# Design review: a minibinder against a bacterial Rieske domain-containing protein

The site on this bacterial Rieske domain-containing protein posed a problem of mixed chemistry: its strands and loops placed hydrophobic side chains beside polar and charged ones, which are costly to bury without partners.

Target sequence: MSQRIKMCQVNELPAGRVVEKRIMARRVAVFNDRGTFYAIESDCKHMKASLAAGEVAEGVVTCRWHQWKYDLRTGECLGRPGMRLRTYPVEIVDDTIILVV

Starting binder, 92 residues: GKKKKKSMFEELKEQFIEFVEENEDFLNDQQILDFLLDEVEEQLEEAEDPKDKKKLKKFYKKVRKIKKKSGKMSIKELKKVIIKLFEKILKQ

Structure prediction before any mutation:
């Protein structure tokens, strides 16, 4: 069963920026990478560093602490098969970014 | 004295309260309870301690009963009912 929750307004997340939201025990980050929104579990698998503080380039987020890299589309940790972060659909409704969890 | 590390259940209570405060303008009581139920399901899958699993299962069942009985609760009423449930289970 899918649930919907508001992340933010579109104008609050311009290209190249990220917002993070805690949903109960989970942290989810939504990245605007060159006009495309990606929602991904924000706790890096290594040490739970926030990926919202990481660097984003060309659909890949790099964790700030130990430079683990994740594909924003799939959540896969590059070079580490089996290390995958959960990804979430993003919907835009009336200029509101909606996370589907 | 030395303060005890928060249990998983105490953390869940705090997370629930924060979640409601951040989302009450967007979510109704039924939706909030659905998020809580989903979180409990996630924690059941991850729990290693049998005592935590037992408390989580009991909590899950009681929240489901509250959701089924609730018609339309104000957010204030919802928080009060669920916080009392957390506190009851924490005392066991």
């Amino acid at each position: 069963m899918s649930q919907r929750i508001k992340m933010c307004q579109v104008n609050e997340l311009p290209a190249g920026r990220v917002v993070e939201k805690r949903i109960m025990a989970r942290r989810v980050a939504v990245f605007n990478d060159r006009g495309t929104f990606y929602a991904i579990e924000s706790d890096c698998k290594h040490m739970k560093a926030s990926l919202a503080a990481g660097e984003v380039a060309e659909g890949v987020v790099t964790c700030r602490w130990h430079q683990w890299k994740y594909d924003l589309r799939t959540g896969e940790c590059l070079g580490r098969p089996g290390m995958r972060l959960r990804t979430y659909p993003v919907e835009i409704v009336d200029d509101t970014i909606i996370l589907v969890v | 004295g030395k303060k005890k590390k928060k249990s998983m259940f105490e953390e869940l209570k705090e997370q629930f309260i924060e979640f409601v405060e951040e989302n009450e303008d967007f979510l109704n009581d039924q939706q909030i309870l659905d998020f809580l139920l989903d979180e409990v399901e996630e924690q059941l899958e991850e729990a290693e301690d049998p005592k935590d699993k037992k408390k989580l299962k009991k909590f899950y069942k009681k929240v489901r009963k509250i959701k089924k009985k609730s018609g339309k609760m104000s957010i204030k009423e919802l928080k009060k009912v669920i916080i009392k449930l957390f506190e009851k289970i924490l005392k066991q």

All structures and outcomes came from computation, not experiment. Each round made replacements in the template, the best design up to that point.

## Round 1: Phe35Ile + Glu39Asn

Against the starting template, Phe35Ile + Glu39Asn was predicted to bind better and was carried forward. In helix 2, Ile35 kept phenylalanine's packing against target Gln3 and Ile5, traded Ile23 and Val101 for Met24, and lost a backbone hydrogen bond with Gln3. Glu39 had rested against target Met24 and Ala25; Asn39 hydrogen-bonded to the backbone of Ile23 and Ala25. An amide plausibly suited that backbone, though neither replacement was tested alone.

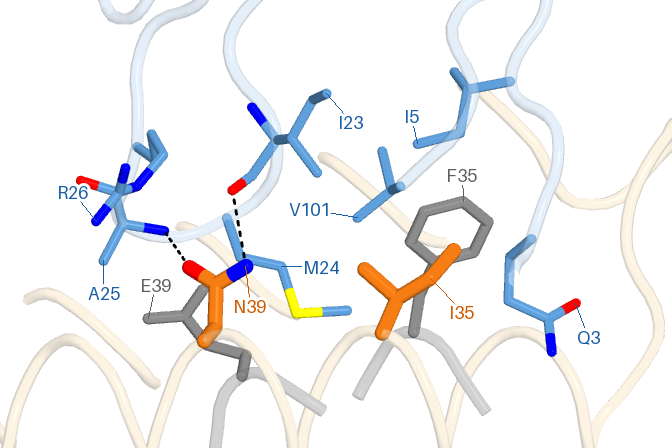
Phe35Ile + Glu39Asn (old side chains gray, new orange) with target Gln3, Ile5, Ile23, Met24 and Ala25 (blue). Each close-up shows one of several predicted models, with close polar atoms joined by dashes; some don't hold up in repeat predictions, and the text doesn't count them.

## Round 2: Ile35Trp + Asp38Trp + Asn39Val

Predicted affinity for Ile35Trp + Asp38Trp + Asn39Val was severely compromised. No reliable binding arrangement emerged. Valine could not reproduce Asn39's side-chain hydrogen bonds, Trp38 could not replace the salt bridge to target Arg86, and two indoles may have crowded helix 2's contact face.

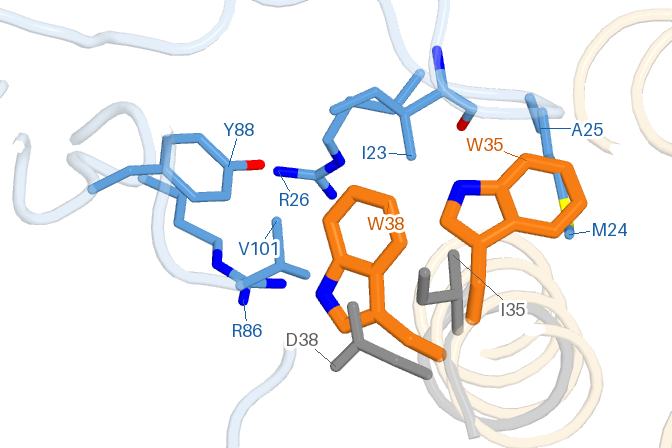
Ile35Trp + Asp38Trp overlaid on the template's pose, near target Ile23, Met24, Arg86 and Val101.

## Round 3: Asp38Ile

With Asp38Ile, binding was expected to stay level with the template, which was retained. Position 38 exchanged its salt bridge to target Arg86 for packing against Val101, while binder Glu45 picked up the arginine, perhaps balancing the loss.

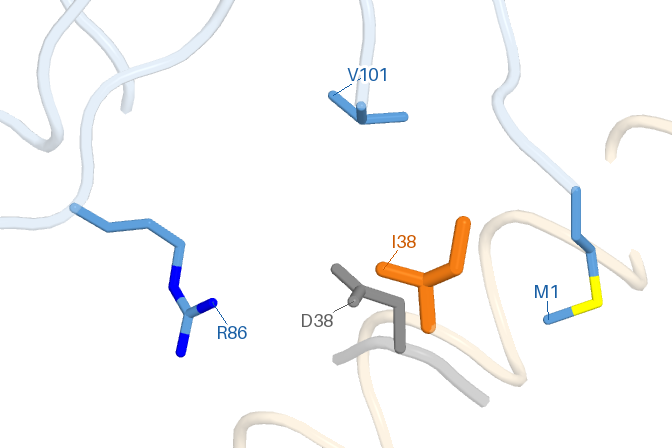
Asp38Ile with target Met1, Arg86 and Val101.

## Round 4: Leu36Phe

Compared with the template, Leu36Phe was predicted to be far worse. Both side chains reached target Met24 from helix 2, but binder Asn39 lost both hydrogen bonds to the target backbone and Asp38 lost its salt bridge. The larger ring may have displaced the helix.

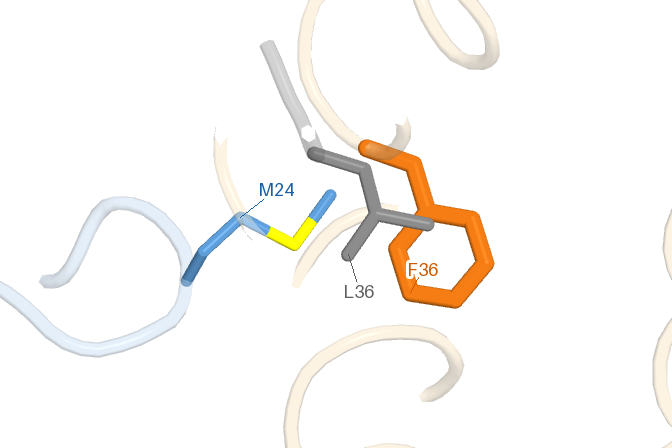
Leu36Phe beside target Met24.

## Round 5: Glu42Trp

Computed affinity for Glu42Trp was essentially unaltered, so the template stood. On helix 2, Glu42 had formed salt bridges with target Arg26 and Arg86; tryptophan lay against Ala25 and Arg26 instead. Its broad surface may have compensated for the lost charge pairing.

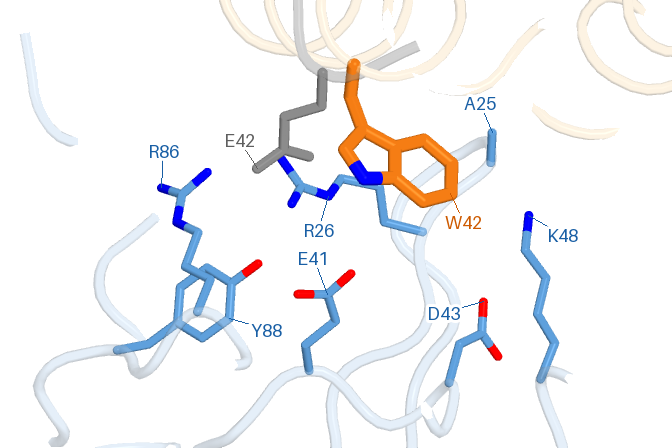
Glu42Trp with target Ala25, Arg26 and Arg86.

## Round 6: Ile35Gly + Glu42Asp + Gln43Glu

Once Ile35Gly + Glu42Asp + Gln43Glu was introduced, binding was expected to fall sharply. The complex could not be modelled with confidence. Glycine removed a side chain that had met target Gln3, Ile5 and Met24 and may have loosened helix 2, but its effect was inseparable from those of the two new acids.

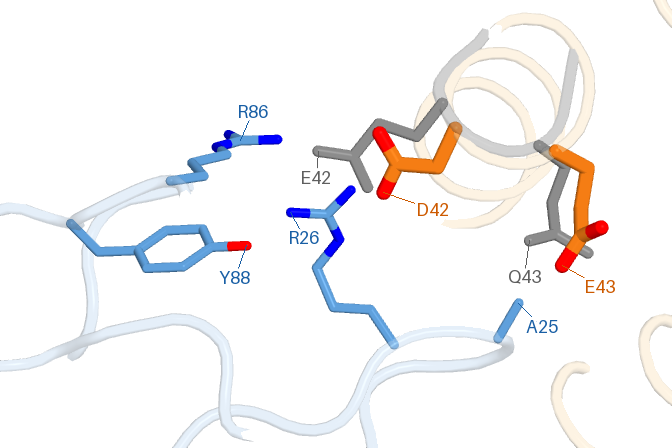
Glu42Asp + Gln43Glu superimposed on the template's pose, near target Ala25, Arg26 and Arg86.

## Round 7: Asp34Asn

Asp34Asn was predicted to bind better than the template and was adopted. This helix 2 position still touched target Gln3 but no longer hydrogen-bonded to it, so the contacts did not explain the gain. A neutral amide may have been cheaper to shield from water than a carboxylate.

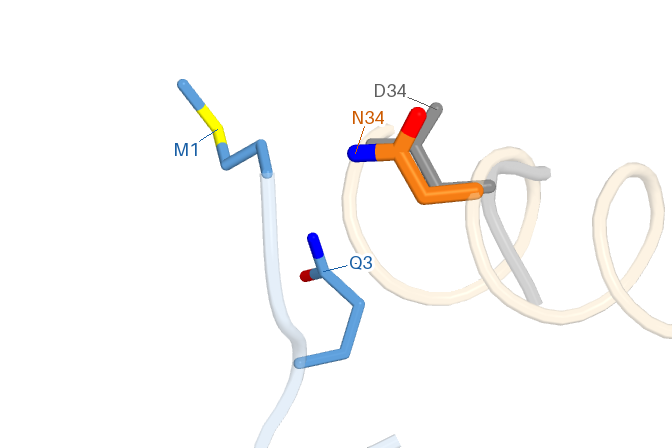
Asp34Asn with target Met1 and Gln3.

## Round 8: Glu46Asp + Leu85Glu

Modelled affinity for Glu46Asp + Leu85Glu was about unchanged, and neither was kept. Shortening the helix 2 acid removed salt bridges to target Arg26 and Lys48, but also a close approach to the like-charged Glu41, possibly an even trade. Binder position 85, in helix 4, made no lasting target contact in either form.

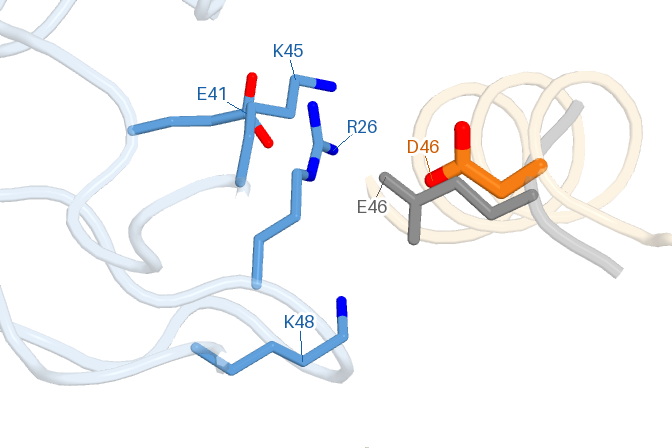
Glu46Asp with target Arg26, Glu41 and Lys48.

## Round 9: Asn28Asp

With Asn28Asp, binding was expected to remain level, leaving the template in place. Neither residue at this loop position consistently touched the target, probably why the added charge mattered little.

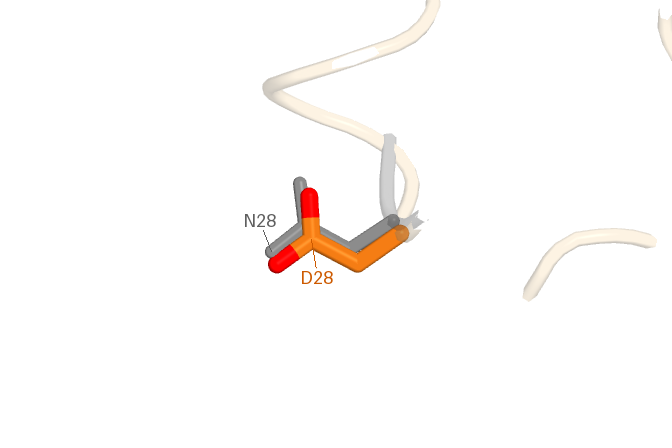
Asn28Asp, with no target residue near enough to draw.

## Round 10: Gln15Asn + Phe26Trp + Asp38Glu

Relative to the template, Gln15Asn + Phe26Trp + Asp38Glu was predicted to be worse. In helix 1, Asn15 swapped target Ala25 for Arg22 and hydrogen-bonded to the Met24 backbone, while Trp26 kept target Lys6 but lost Ile5. Glu38 preserved the bridge to target Arg86. The lost hydrophobic contact may have outweighed the new bond.

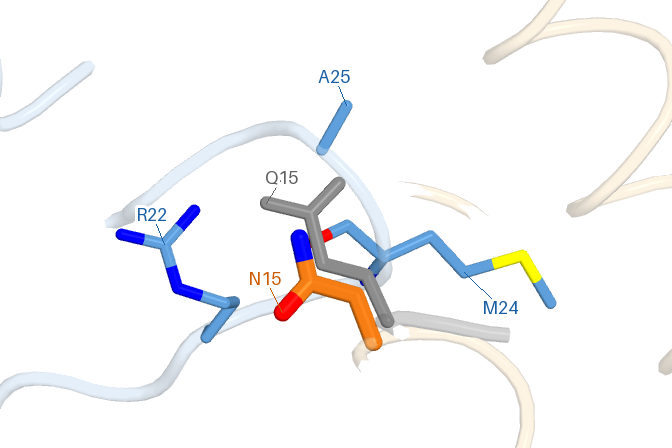
Gln15Asn with target Arg22, Met24 and Ala25.

## Round 11: Phe19Leu + Asp38Gly

Predicted affinity for Phe19Leu + Asp38Gly was compromised. From helix 1, Phe19 had spanned target Ile5, Ile23 and Met24, whereas the smaller leucine reached only Met24. Binder Ile35 also lost that methionine, and Gly38 gave up the bridge to target Arg86. Either replacement could have contributed.

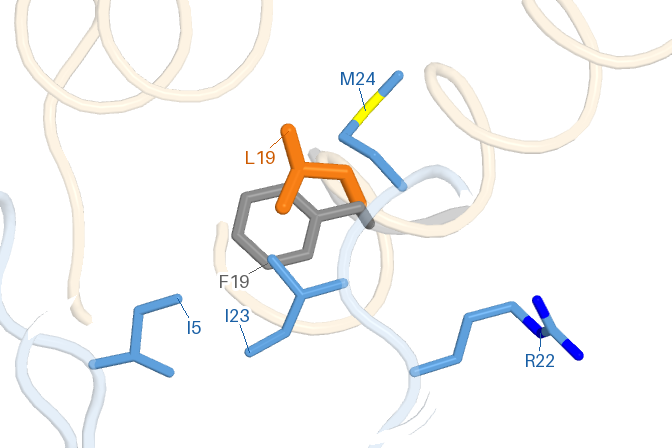
Phe19Leu with target Ile5, Ile23 and Met24.

## Round 12: Phe16Tyr + Ile35Val + Glu42Gln

With Phe16Tyr + Ile35Val + Glu42Gln, binding was expected to decrease. Tyr16 in helix 1 still met target Met24, but Val35 fell short of target Ile5, and neutral Gln42 touched target Arg26 and Arg86 without salt bridges. Thinner packing and lost charge pairing were both plausible causes.

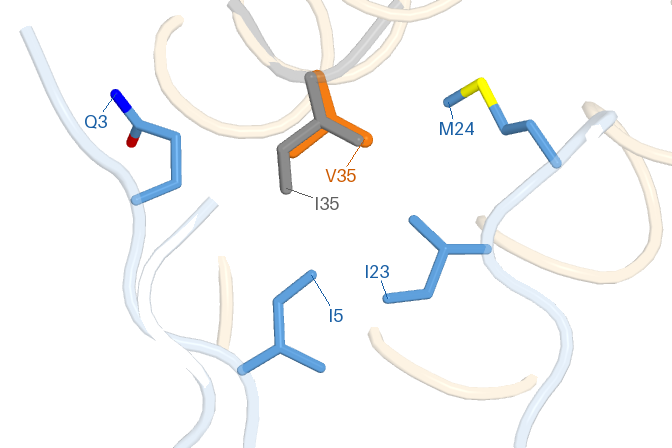
Ile35Val with target Gln3, Ile5 and Met24.

## Round 13: Gln15Glu + Leu27Met + Asp38Glu

Against the template, Gln15Glu + Leu27Met + Asp38Glu was computed to be far worse. Glu15 added a salt bridge to target Arg22, loop residue 27 went from grazing target Arg4 to packing against Ile5, and Glu38 still paired with target Arg86. These contacts did not account for the drop, although holding a charge against target Met24 may have been costly.

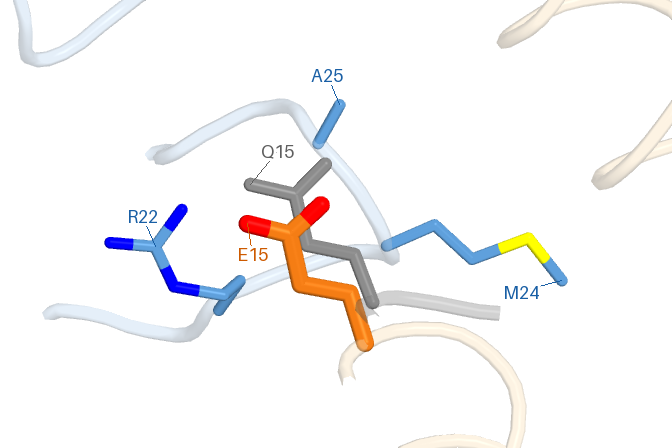
Gln15Glu with target Arg22, Met24 and Ala25.

## Round 14: Phe19Leu + Glu42Asp

Modelled affinity for Phe19Leu + Glu42Asp was reduced. Leu19 again lost target Ile5 and Ile23, and the shorter Asp42 bridged only to target Arg26. Binder Asp38's salt bridge and one Asn39 hydrogen bond also disappeared. A second setback with Leu19 suggested that the ring mattered, without isolating it.

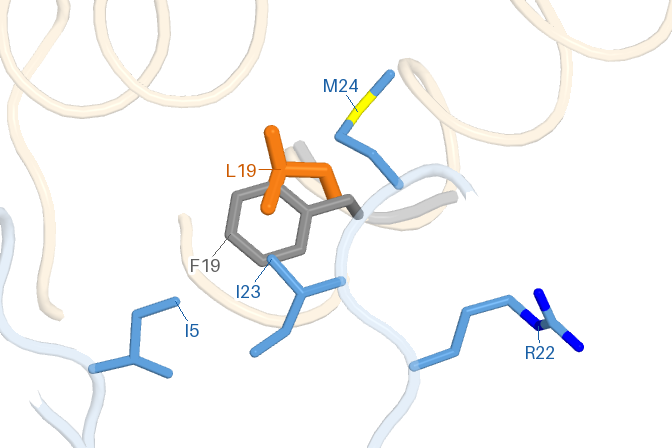
Phe19Leu beside target Ile5, Arg22, Ile23 and Met24.

## Round 15: Asp38Ile + Glu46Asp + Ile83Ser

Once Asp38Ile + Glu46Asp + Ile83Ser was introduced, binding was expected to increase, and this became the template. Ile38 exchanged the bridge to target Arg86 for hydrophobic contact with Val101. Asp46 paired with target Arg26 and Arg86 instead of Arg26 and Lys48, remaining near Glu41, and binder Glu42 gained backbone hydrogen bonds with both arginines. Position 83, in helix 4, had no persistent target contact before or after.

Asp38Ile and Glu46Asp had each appeared in a level variant. They may have cooperated here, one taking the arginine that the other released, but a contribution from Ser83 could not be excluded.

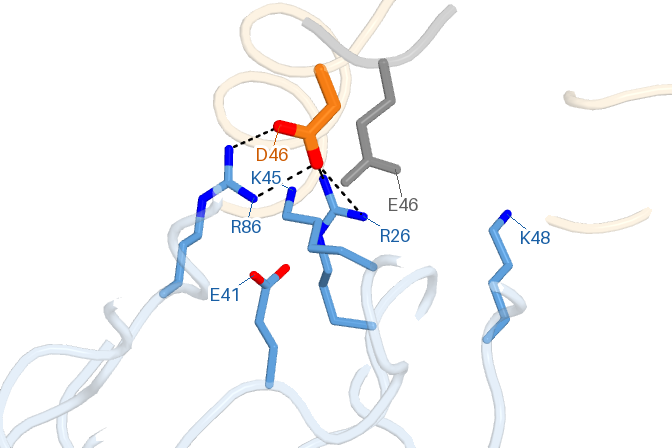
Glu46Asp with target Arg26, Glu41, Lys48 and Arg86.

## Round 16: Gln43Trp

Compared with the new template, Gln43Trp was predicted to be far worse. Both side chains met target Ala25 from helix 2, but binder Asn39 lost its packing there. Crowding by the indole was possible, though so small a contact change hardly explained the size of the drop.

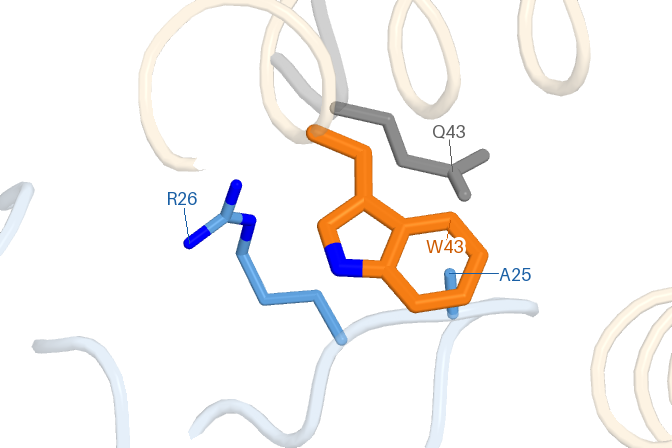
Gln43Trp with target Ala25 and Arg26.

## Round 17: Gln15Arg + Leu36Ala

Computed affinity for Gln15Arg + Leu36Ala was compromised. Arg15 retained contact with target Arg22 and Met24 but brought two positive charges together, while Ala36 still touched that methionine with a smaller side chain. Repulsion, reduced burial or both may have been responsible.

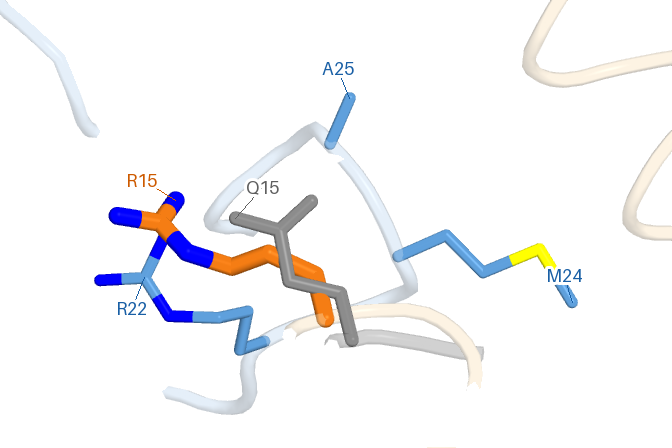
Gln15Arg with target Arg22, Met24 and Ala25.

## The resulting design

The best design came from round 15 and was predicted to bind far better than the start, with a confidently modelled interface. It carried Asp34Asn + Phe35Ile + Asp38Ile + Glu39Asn + Glu46Asp + Ile83Ser.

Final sequence: GKKKKKSMFEELKEQFIEFVEENEDFLNDQQILNILLINVEEQLEDAEDPKDKKKLKKFYKKVRKIKKKSGKMSIKELKKVISKLFEKILKQ

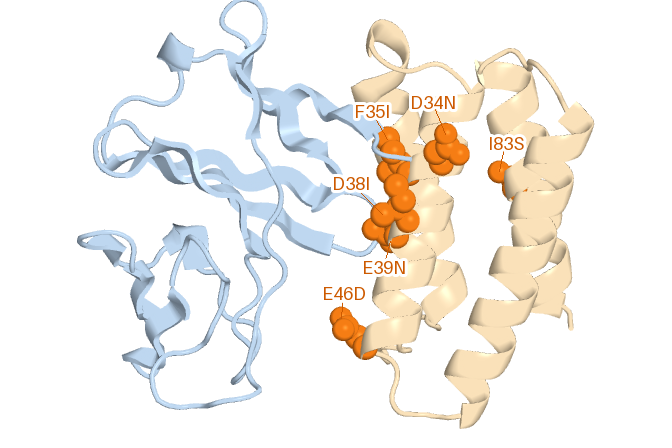
The final complex, with the target pale blue, the binder pale orange and side chains that differ from the start as orange spheres.

## What this target wants from a binder

The predictions favored hydrophobic cover over target Ile5, Ile23 and Met24, supplied by aromatic Phe16 and Phe19 and aliphatic Ile35 and Leu36, with binder Ile38 extending it to target Val101. Around this patch they favored neutral amides at binder positions 15, 34, 39 and 43, with Asn39 bonding to the target backbone. Binder acids at 42, 45 and 46 met target Arg26 and Arg86, although tryptophan was tolerated at 42.

The clearest things to avoid were bulky aromatics at binder positions 36 and 43, each tested alone. Combined replacements argued, less directly, against a charge at 15, a smaller side chain at 19, either shrinking Ile35 or enlarging it to tryptophan, and removing the amide at 39.